Optimizing a Nanobody Against an Antitoxin Toxin-Binding Domain

The target is the Antitoxin Xre/MbcA/ParS-like toxin-binding domain-containing protein from Pseudoalteromonas, and the binder is a nanobody. Residues in both are numbered sequentially along the chains shown.

Target sequence: MSQEQDAWEKFLSLCQKGFISCTFSDELTEVCGGDANVASVVYYHNKDNALKWMRSKVPALKDKTPAFCARSDMPLLKTVLMSFPC

Starting nanobody: QVQLQESGGGLVQAGGSLRLSCAASGRTDDLLAMGWFRQAPGKEREFVAAVNLYFGRTYYADSVKGRFTISRDNAKNTVFLQMNSLKPEDTAVYYCAGLVRGMYVDIEEEYDYWGKGTQVTVSS

Predicted complex (target, then binder):
Amino acid sequence: MSQEQDAWEKFLSLCQKGFISCTFSDELTEVCGGDANVASVVYYHNKDNALKWMRSKVPALKDKTPAFCARSDMPLLKTVLMSFPC
Amino acid sequence: QVQLQESGGGLVQAGGSLRLSCAASGRTDDLLAMGWFRQAPGKEREFVAAVNLYFGRTYYADSVKGRFTISRDNAKNTVFLQMNSLKPEDTAVYYCAGLVRGMYVDIEEEYDYWGKGTQVTVSS
């Protein structure tokens, strides 16, 4: 297991704890391509703006939306999420 | 609640070096990043350097790249700023800051906790 994978798993643990309080977790998970771990990270950084962020163009995603990347390029979305805060 | 305490400021001649420390205490497990900002007299506070505490990446303002190095201890409770090749324009109060939530390390409004600052004075 790489140092980067270990850090990701530790960060996911923090995000999963915070995700318990998300009142729209099912909808966010669906927009994240069914990946609840990715949804928990998006929620941690964005909170109530998470769905809006998923639908907004993001320069680091080559000006695509996170929702589009969740369907078509999940590795890019995860790479960008791992860079925050940057 | 997180408390931040800076130390290591002082008076140094141009071309010299100084090392700042910032000790974090309290609920430090929620910190995602720690950074340094500075404010010279009559100027707005500006970003200096930051480190992502989970992934270890470091970030610097253009004005300090190659001269300043940010680092941290293994417990991620203390962050250091090694300042080399100091110039009179580096004279400022240096603030440690802690980010719990947010996406951008160079935006001061993203930081939730702030130290009281430590004075750095670089004489010519």
């Amino acid at each position: 297991m790489s140092q980067e994978q270990d850090a990701w798993e530790k960060f996911l643990s923090l995000c999963q704890k915070g995700f318990i309080s998300c009142t729209f977790s099912d909808e966010l998970t669906e927009v994240c391509g069914g990946d609840a771990n990715v949804a928990s990270v998006v929620y941690y950084h964005n909170k109530d703006n998470a769905l809006k962020w998923m639908r907004s163009k993001v320069p680091a995603l080559k000006d695509k939306t996170p929702a589009f990347c969740a369907r078509s390029d999940m590795p890019l979305l995860k790479t960008v999420l791992m860079s925050f805060p940057c | 609640q997180v408390q931040l305490q800076e130390s290591g400021g002082g008076l140094v001649q141009a071309g010299g070096s100084l090392r700042l420390s910032c000790a974090a205490s309290g609920r430090t497990d929620d910190l995602l990043a720690m950074g340094w900002f500075r404010q010279a007299p009559g100027k707005e506070r500006e970003f200096v350097a930051a480190v992502n505490l989970y992934f270890g990446r470091t970030y610097y303002a253009d004005s300090v790249k190659g001269r300043f190095t940010i680092s941290r201890d293994n417990a991620k409770n203390t962050v250091f700023l090694q300042m080399n090749s100091l110039k009179p324009e580096d004279t400022a109060v240096y603030y440690c800051a802690g980010l719990v939530r947010g996406m951008y390390v160079d935006i001061e409004e993203e930081y939730d906790y702030w130290g009281k600052g430590t004075q750095v004075t670089v004489s010519s």

Every structure and every effect described here was predicted by computer, and none has been confirmed by experiment.

The first trial made the mutation Y104N in CDR3 of the starting design, which was the first incumbent. The change was predicted to destabilize the complex, so the starting design stayed in place. The binder's Tyr104 had rested its side chain against the target's Cys86. With asparagine there, the model no longer placed the complex with confidence, so no new contact can be relied on. A likely reason is that asparagine is smaller and more polar, and has no aromatic ring to cover Cys86.

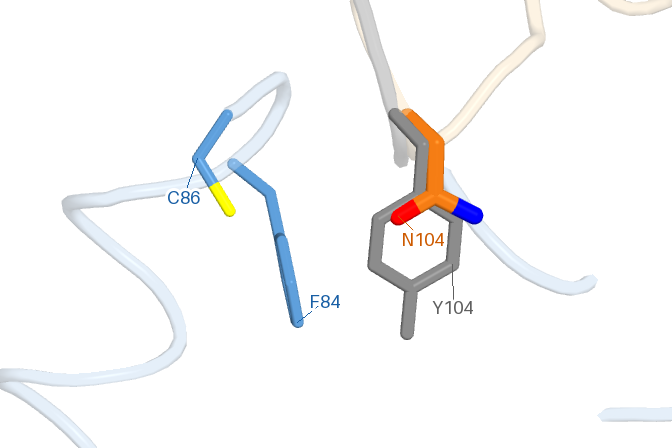
Close-up of Y104N, with the old side chain gray, the new one orange and the target's Phe84 and Cys86 blue, the variant being laid onto the earlier design's pose. Throughout, dashed lines are the polar contacts of just the one model drawn; a bond that most other predictions lack is treated as absent in the text.

The second trial turned to CDR1 with the mutation L32I. Computed binding went up by a large margin, and L32I was carried forward in the new incumbent. Leu32 had packed against the target's Phe11, Tyr44 and Pro85, while Ile32 kept Tyr44 and Pro85 but no longer made a steady contact with Phe11. Both side chains are greasy and equal in size, differing only in where they branch, so isoleucine suits this nonpolar patch. The contact list, which grew shorter, does not explain why the predicted gain was so large.

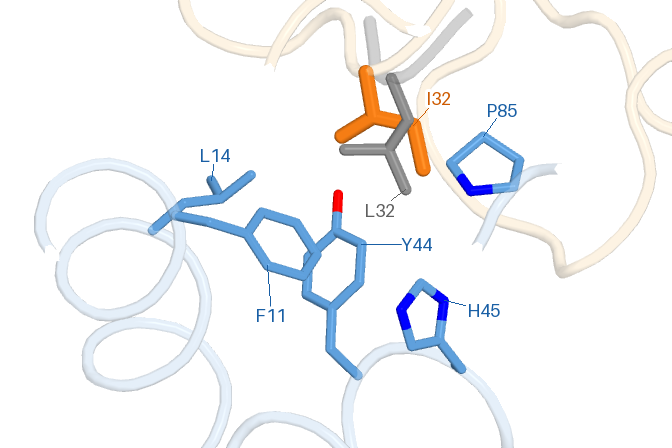
Close-up of L32I, with the target's Phe11, Leu14, Tyr44, His45 and Pro85 drawn.

The third trial stayed at that CDR1 position and tested I32W. The complex was predicted to be strongly destabilized, and Ile32 was kept. Ile32 had been nestled against the target's Tyr44 and Pro85, and the tryptophan variant gave no placement the model was sure of. Tryptophan is also largely nonpolar, so greasiness alone was not enough. Its much greater bulk is the probable problem.

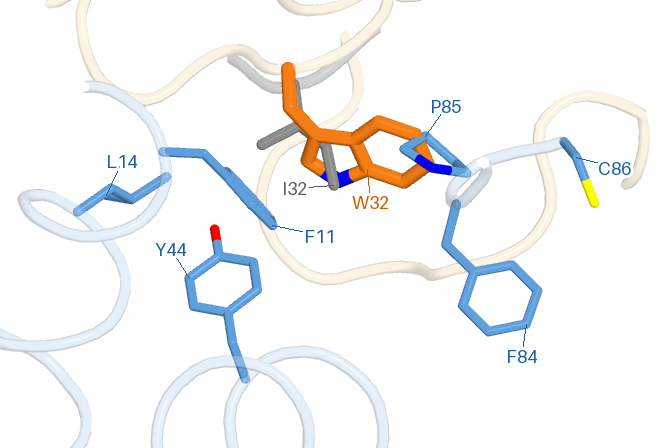
Close-up of I32W, the variant laid onto the earlier design's pose, with the target's Phe11, Leu14, Tyr44, Phe84, Pro85 and Cys86 drawn.

The fourth trial moved to the middle of CDR3 and made the mutation M103K. It was predicted to stabilize the complex, a plain improvement, and Lys103 joined Ile32 in the incumbent. Met103 had lain against the target's His45, Asn46 and Phe84, and its backbone had hydrogen bonded to the backbone of Cys86. Lys103 kept all of that and added a hydrogen bond to Asn46. Lysine probably suits the spot because it is long enough to keep the packing and also carries a polar end.

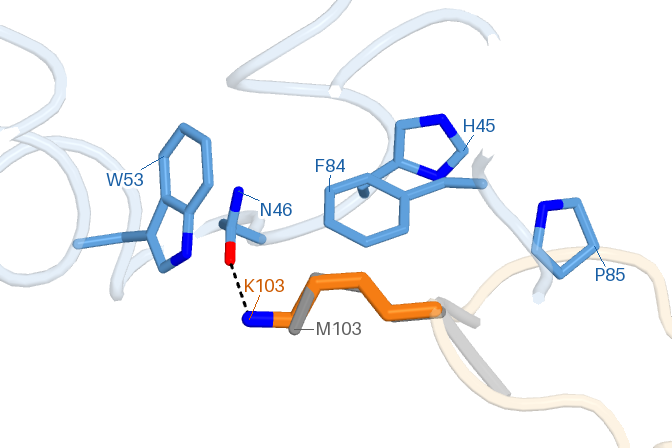
Close-up of M103K, with the target's His45, Asn46, Trp53, Phe84 and Pro85 drawn.

The fifth trial made the mutation E110D, farther along CDR3. Computed binding went up again, plainly, and Asp110 was carried forward with Ile32 and Lys103. Neither Glu110 nor Asp110 had a steady contact with the target. The one listed change lay elsewhere: the binder's framework residue Lys76 came close to the target's Lys10, and two positive charges so near each other would not normally be favorable. Aspartate keeps the negative charge on a shorter side chain, but the contacts do not explain the predicted benefit.

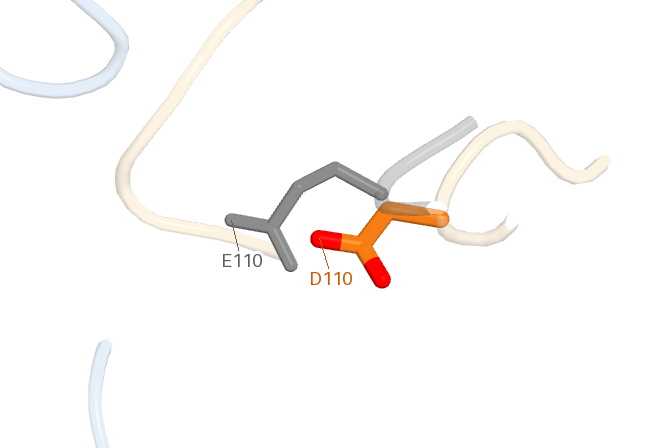
Close-up of E110D, where no target residue is close enough to be drawn.

The sixth trial returned to position 103 with K103Y. Computed binding went down sharply, and Lys103 stayed. This was not a matter of lost contacts at the site. Tyr103 packed on the target's His45, Asn46 and Phe84, hydrogen bonded to Asn46 and kept the backbone pairing with Cys86, which is at least as much as Lys103 had done. The closeness of the binder's Lys76 to the target's Lys10 disappeared, but losing a like-charge approach should not hurt. Tyrosine's rigid bulk and lack of positive charge may matter, though the contacts alone do not account for the drop.

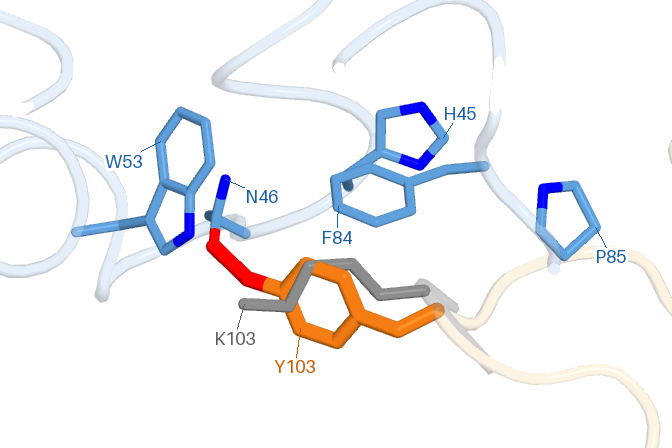
Close-up of K103Y, with the target's His45, Asn46, Trp53, Phe84 and Pro85 drawn.

The seventh trial tested K103G at the same CDR3 position. The mutation was expected to hurt binding badly, and the incumbent did not change. Lys103 had touched the target's His45 and Phe84 and hydrogen bonded to Asn46, with its backbone paired to Cys86. The glycine variant left the model without a trustworthy arrangement of the two proteins. Glycine has no side chain to supply either the packing or the bond to Asn46, which probably explains much of the loss.

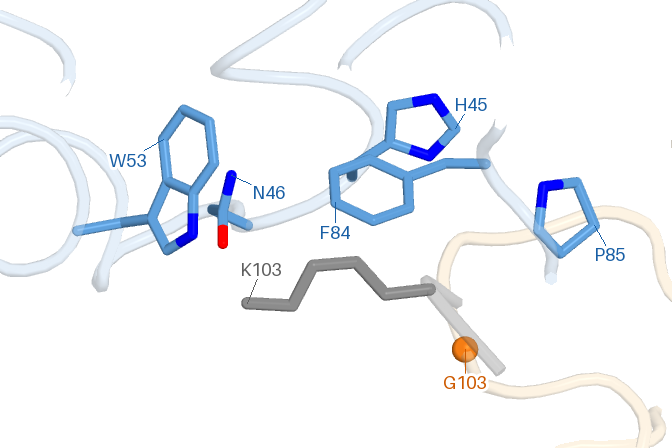
Close-up of K103G, the variant laid onto the earlier design's pose, with the target's His45, Asn46, Trp53, Phe84 and Pro85 drawn.

The eighth trial placed proline there instead, K103P. It was predicted to destabilize the complex strongly, so Lys103 remained. The contacts at stake were the same: packing on the target's His45 and Phe84, the hydrogen bond to Asn46 and the backbone pairing with Cys86. None could be confirmed for Pro103, because the predicted pose was too uncertain. Proline is compact and nonpolar, so it likely could not replace lysine's long chain and polar end.

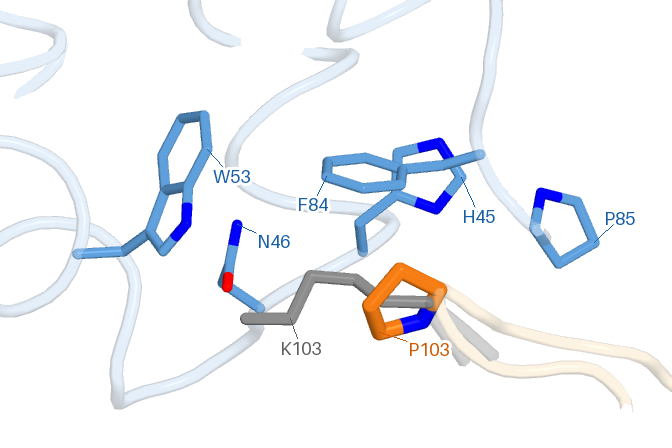
Close-up of K103P, the variant laid onto the earlier design's pose, with the target's His45, Asn46, Trp53, Phe84 and Pro85 drawn.

The ninth trial made the mutation K103M, restoring the starting residue while Ile32 and Asp110 stayed in place. Computed binding fell by a large margin, and the incumbent held. Met103 packed on the target's His45, Trp53 and Phe84 and kept the backbone pairing with Cys86, but the hydrogen bond to Asn46 was gone. So was the approach of the binder's Lys76 to the target's Lys10. Methionine is long but uncharged and much less polar than lysine, which fits the loss of the Asn46 bond and, probably, part of the predicted cost.

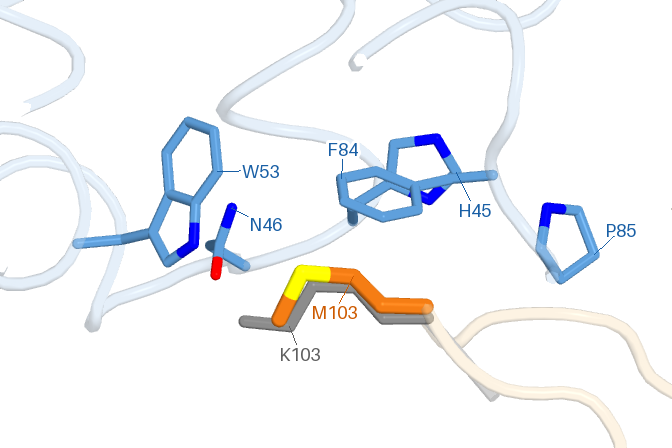
Close-up of K103M, with the target's His45, Asn46, Trp53, Phe84 and Pro85 drawn.

The tenth trial tried a branched, greasy side chain at the site, K103I. The complex was again predicted to be much less stable, and Lys103 was retained. Ile103 still packed on the target's Phe84 and its backbone still paired with Cys86, but contact with His45 and the hydrogen bond to Asn46 were both lost. Isoleucine is shorter than lysine and has no polar group, so it probably could not serve both neighbors.

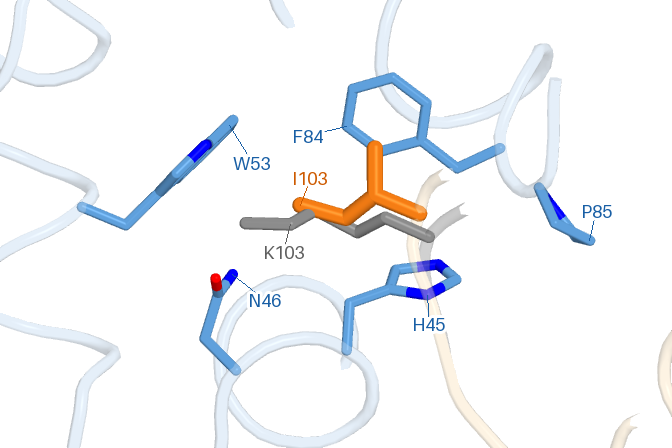
Close-up of K103I, with the target's His45, Asn46, Trp53, Phe84 and Pro85 drawn.

The eleventh trial shifted two residues back in CDR3, to R101F. This mutation was expected to hurt binding severely, and Arg101 stayed. The arginine side chain had hydrogen bonded to the backbone of the target's Tyr44 and packed on Tyr44 and Lys47, despite sitting near the like charge of Lys47. Phe101 had no steady contact with the target at all. Phenylalanine is large but cannot hydrogen bond through its side chain, so the loss of that bond is a reasonable part of the explanation.

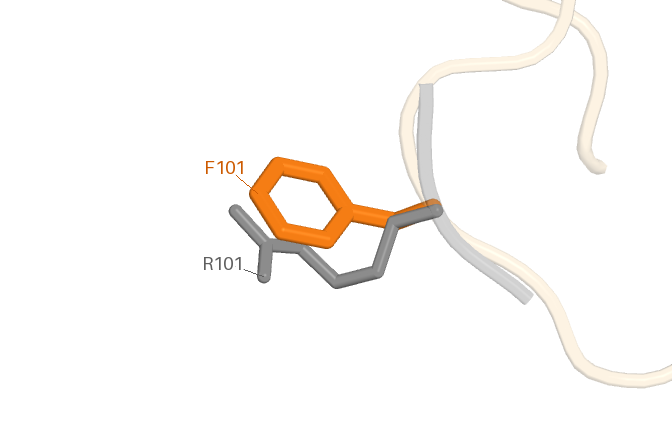
Close-up of R101F, the old binder laid onto the new pose, where no target residue is close enough to be drawn.

The twelfth trial went to CDR2 and made the mutation F55D. Computed binding dropped by a large margin, leaving the incumbent as it was. Phe55 had packed against the target's Ala7, Trp8, Phe11 and Met82, a distinctly greasy group of neighbors. With Asp55 the model could not settle on a dependable pose. A small, negatively charged side chain is a poor match for nonpolar surroundings, and this is the likely cause.

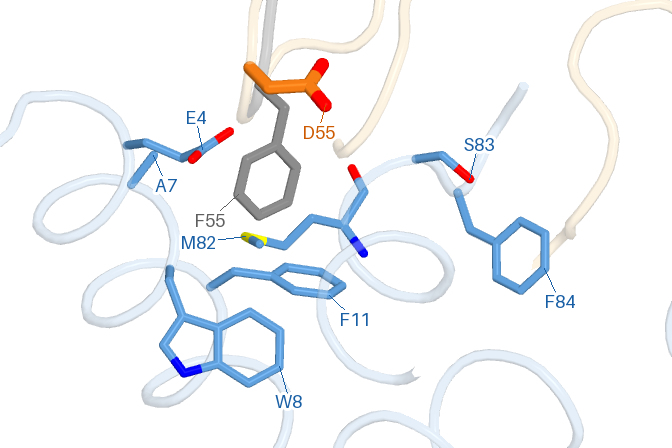
Close-up of F55D, the variant laid onto the earlier design's pose, with the target's Glu4, Ala7, Trp8, Phe11, Met82, Ser83 and Phe84 drawn.

The thirteenth trial made the mutation D29K in CDR1. It was predicted to destabilize the complex strongly, and Asp29 was kept. Asp29 had made only a marginal contact with the target's Leu14, and Lys29 made none that lasted. The mutation reverses the charge from negative to positive, but the nanobody also took up a different pose on the target. That makes it hard to trace the loss to this one residue, and the small local contact does not explain its size.

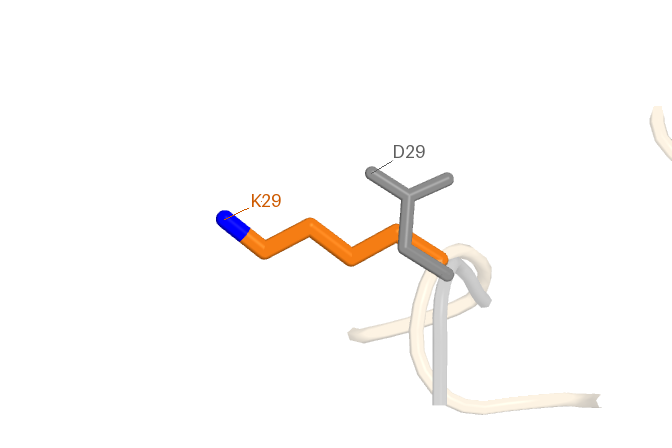
Close-up of D29K, the old binder laid onto the new pose, where no target residue is close enough to be drawn.

The fourteenth trial came back to CDR2 with F55G. Computed binding again went down steeply, and Phe55 remained in the incumbent. The same packing on the target's Ala7, Trp8, Phe11 and Met82 was at stake, and the glycine variant yielded no reliable pose. Glycine brings no charge, so an unwelcome charge cannot be the whole story at this position. The missing bulk of the aromatic side chain is probably what counted here.

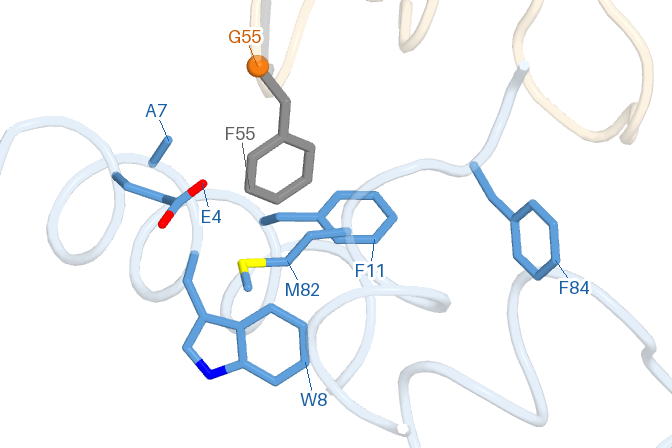
Close-up of F55G, the variant laid onto the earlier design's pose, with the target's Glu4, Ala7, Trp8, Phe11, Met82 and Phe84 drawn.

The fifteenth trial tested R101S in CDR3. The mutation was expected to hurt binding greatly, and the incumbent kept its arginine. Arg101 had held the backbone of the target's Tyr44 by a side-chain hydrogen bond while packing on Tyr44 and Lys47. The serine variant was not placed confidently enough to show what replaced those contacts. Serine is polar and can hydrogen bond, but it is far shorter than arginine, so reach was probably what it lacked.

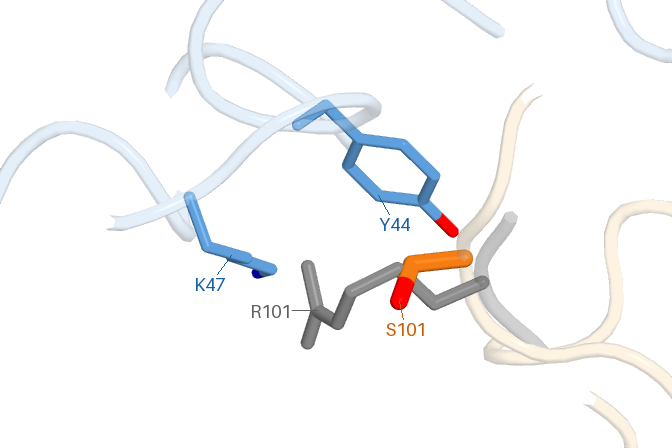
Close-up of R101S, with the target's Tyr44 and Lys47 drawn.

The sixteenth trial repeated Y104N, this time in the incumbent carrying Ile32, Lys103 and Asp110. The complex was predicted to be strongly destabilized, a larger loss than the same mutation had caused in the starting design. Tyr104 had packed on the target's Cys86, and Asn104 kept only a faint touch there. The binder's Lys76 also moved away from the target's Lys10. As before, the smaller, polar asparagine probably covers Cys86 poorly, though the contacts do not show why the loss was greater this time.

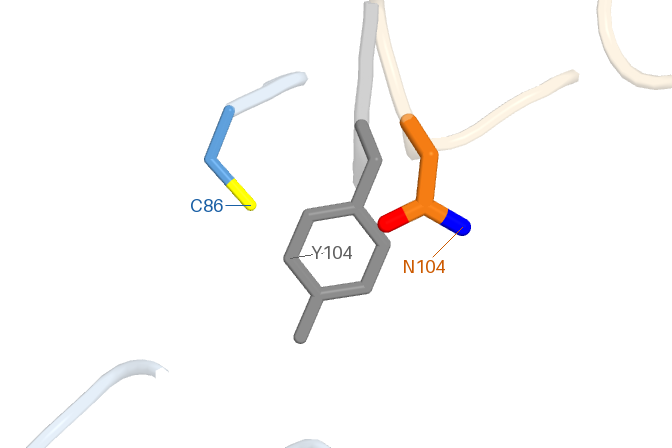
Close-up of Y104N, the old binder laid onto the new pose, with the target's Cys86 drawn.

The seventeenth trial replaced the same tyrosine with a greasy residue, Y104L. Computed binding went down by a large margin, and Tyr104 stayed. Its contact with the target's Cys86 could not be confirmed for Leu104, since the model gave no firm pose. Leucine is nonpolar, so polarity alone does not explain the failures at this position. What asparagine and leucine share is a smaller side chain without an aromatic ring, and that is the likelier reason.

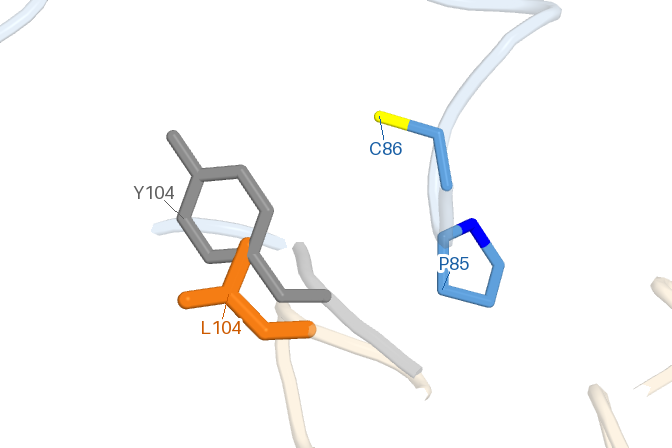
Close-up of Y104L, the variant laid onto the earlier design's pose, with the target's Pro85 and Cys86 drawn.

The eighteenth trial made the mutation Y54I in CDR2. It was predicted to destabilize the complex strongly, and the incumbent was unchanged. Tyr54 had packed on the target's Lys10, Phe11 and Leu14, and the isoleucine variant produced no pose that could be trusted. Isoleucine is greasy but smaller and not aromatic, so it probably could not cover the same three residues.

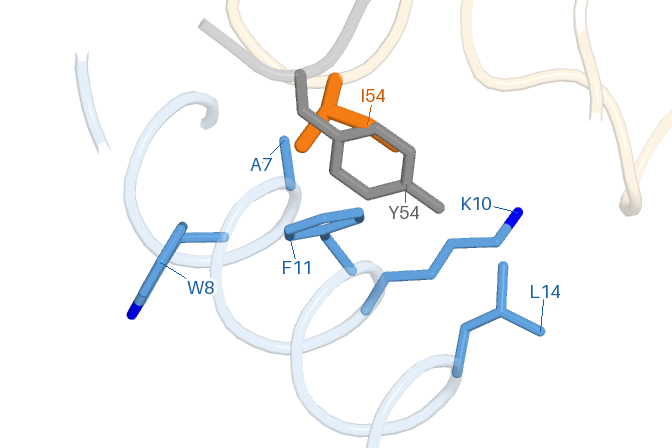
Close-up of Y54I, with the target's Ala7, Trp8, Lys10, Phe11 and Leu14 drawn.

The overall best was therefore the design reached in the fifth trial, carrying L32I, M103K and E110D. Its computed binding was far better than that of the starting nanobody.

Final nanobody: QVQLQESGGGLVQAGGSLRLSCAASGRTDDLIAMGWFRQAPGKEREFVAAVNLYFGRTYYADSVKGRFTISRDNAKNTVFLQMNSLKPEDTAVYYCAGLVRGKYVDIEEDYDYWGKGTQVTVSS

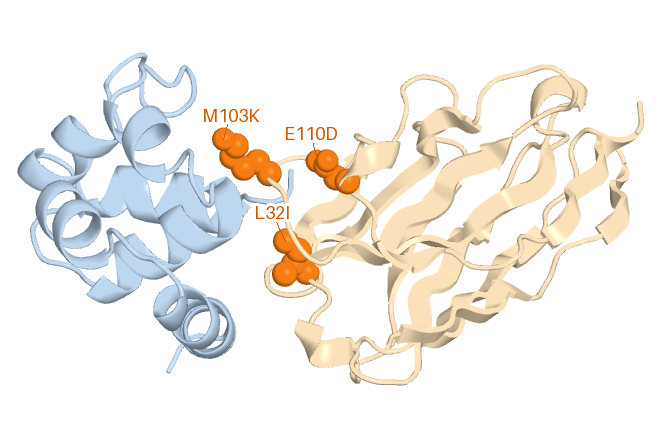
The whole final complex, with the target pale blue, the binder pale orange and the side chains that differ from the start shown as orange spheres.

Taken together, the predictions favor a binder that presents aromatic side chains to the target's greasy helical surface and well-chosen polar ones beside it. In CDR2, position 55 needs a large aromatic residue against Ala7, Trp8, Phe11 and Met82; both a charge and an empty space were predicted to be costly. Position 54 favors tyrosine over isoleucine beside Lys10, Phe11 and Leu14. In CDR1, position 32 calls for a mid-sized greasy residue against Tyr44 and Pro85, with isoleucine preferred to leucine and tryptophan apparently too big. Aspartate is favored over lysine at position 29, though the changed pose leaves the reason open.

In CDR3, position 101 needs a side chain that is both long and able to hydrogen bond, to reach the backbone of Tyr44; phenylalanine and serine each lack one of those traits. Position 103 favors lysine, which packs on His45 and Phe84 and bonds to Asn46. Tyrosine made similar contacts and still did poorly, so those contacts are not sufficient by themselves. Position 104 favors tyrosine over Cys86, and neither asparagine nor leucine replaced it. Aspartate at position 110 was predicted to help without touching the target, for reasons the contacts do not reveal. The binder's Asn52, Tyr59, Leu99, Val100, Gly102 and Val105 also contact the target but were never varied, so their importance remains untested even by prediction.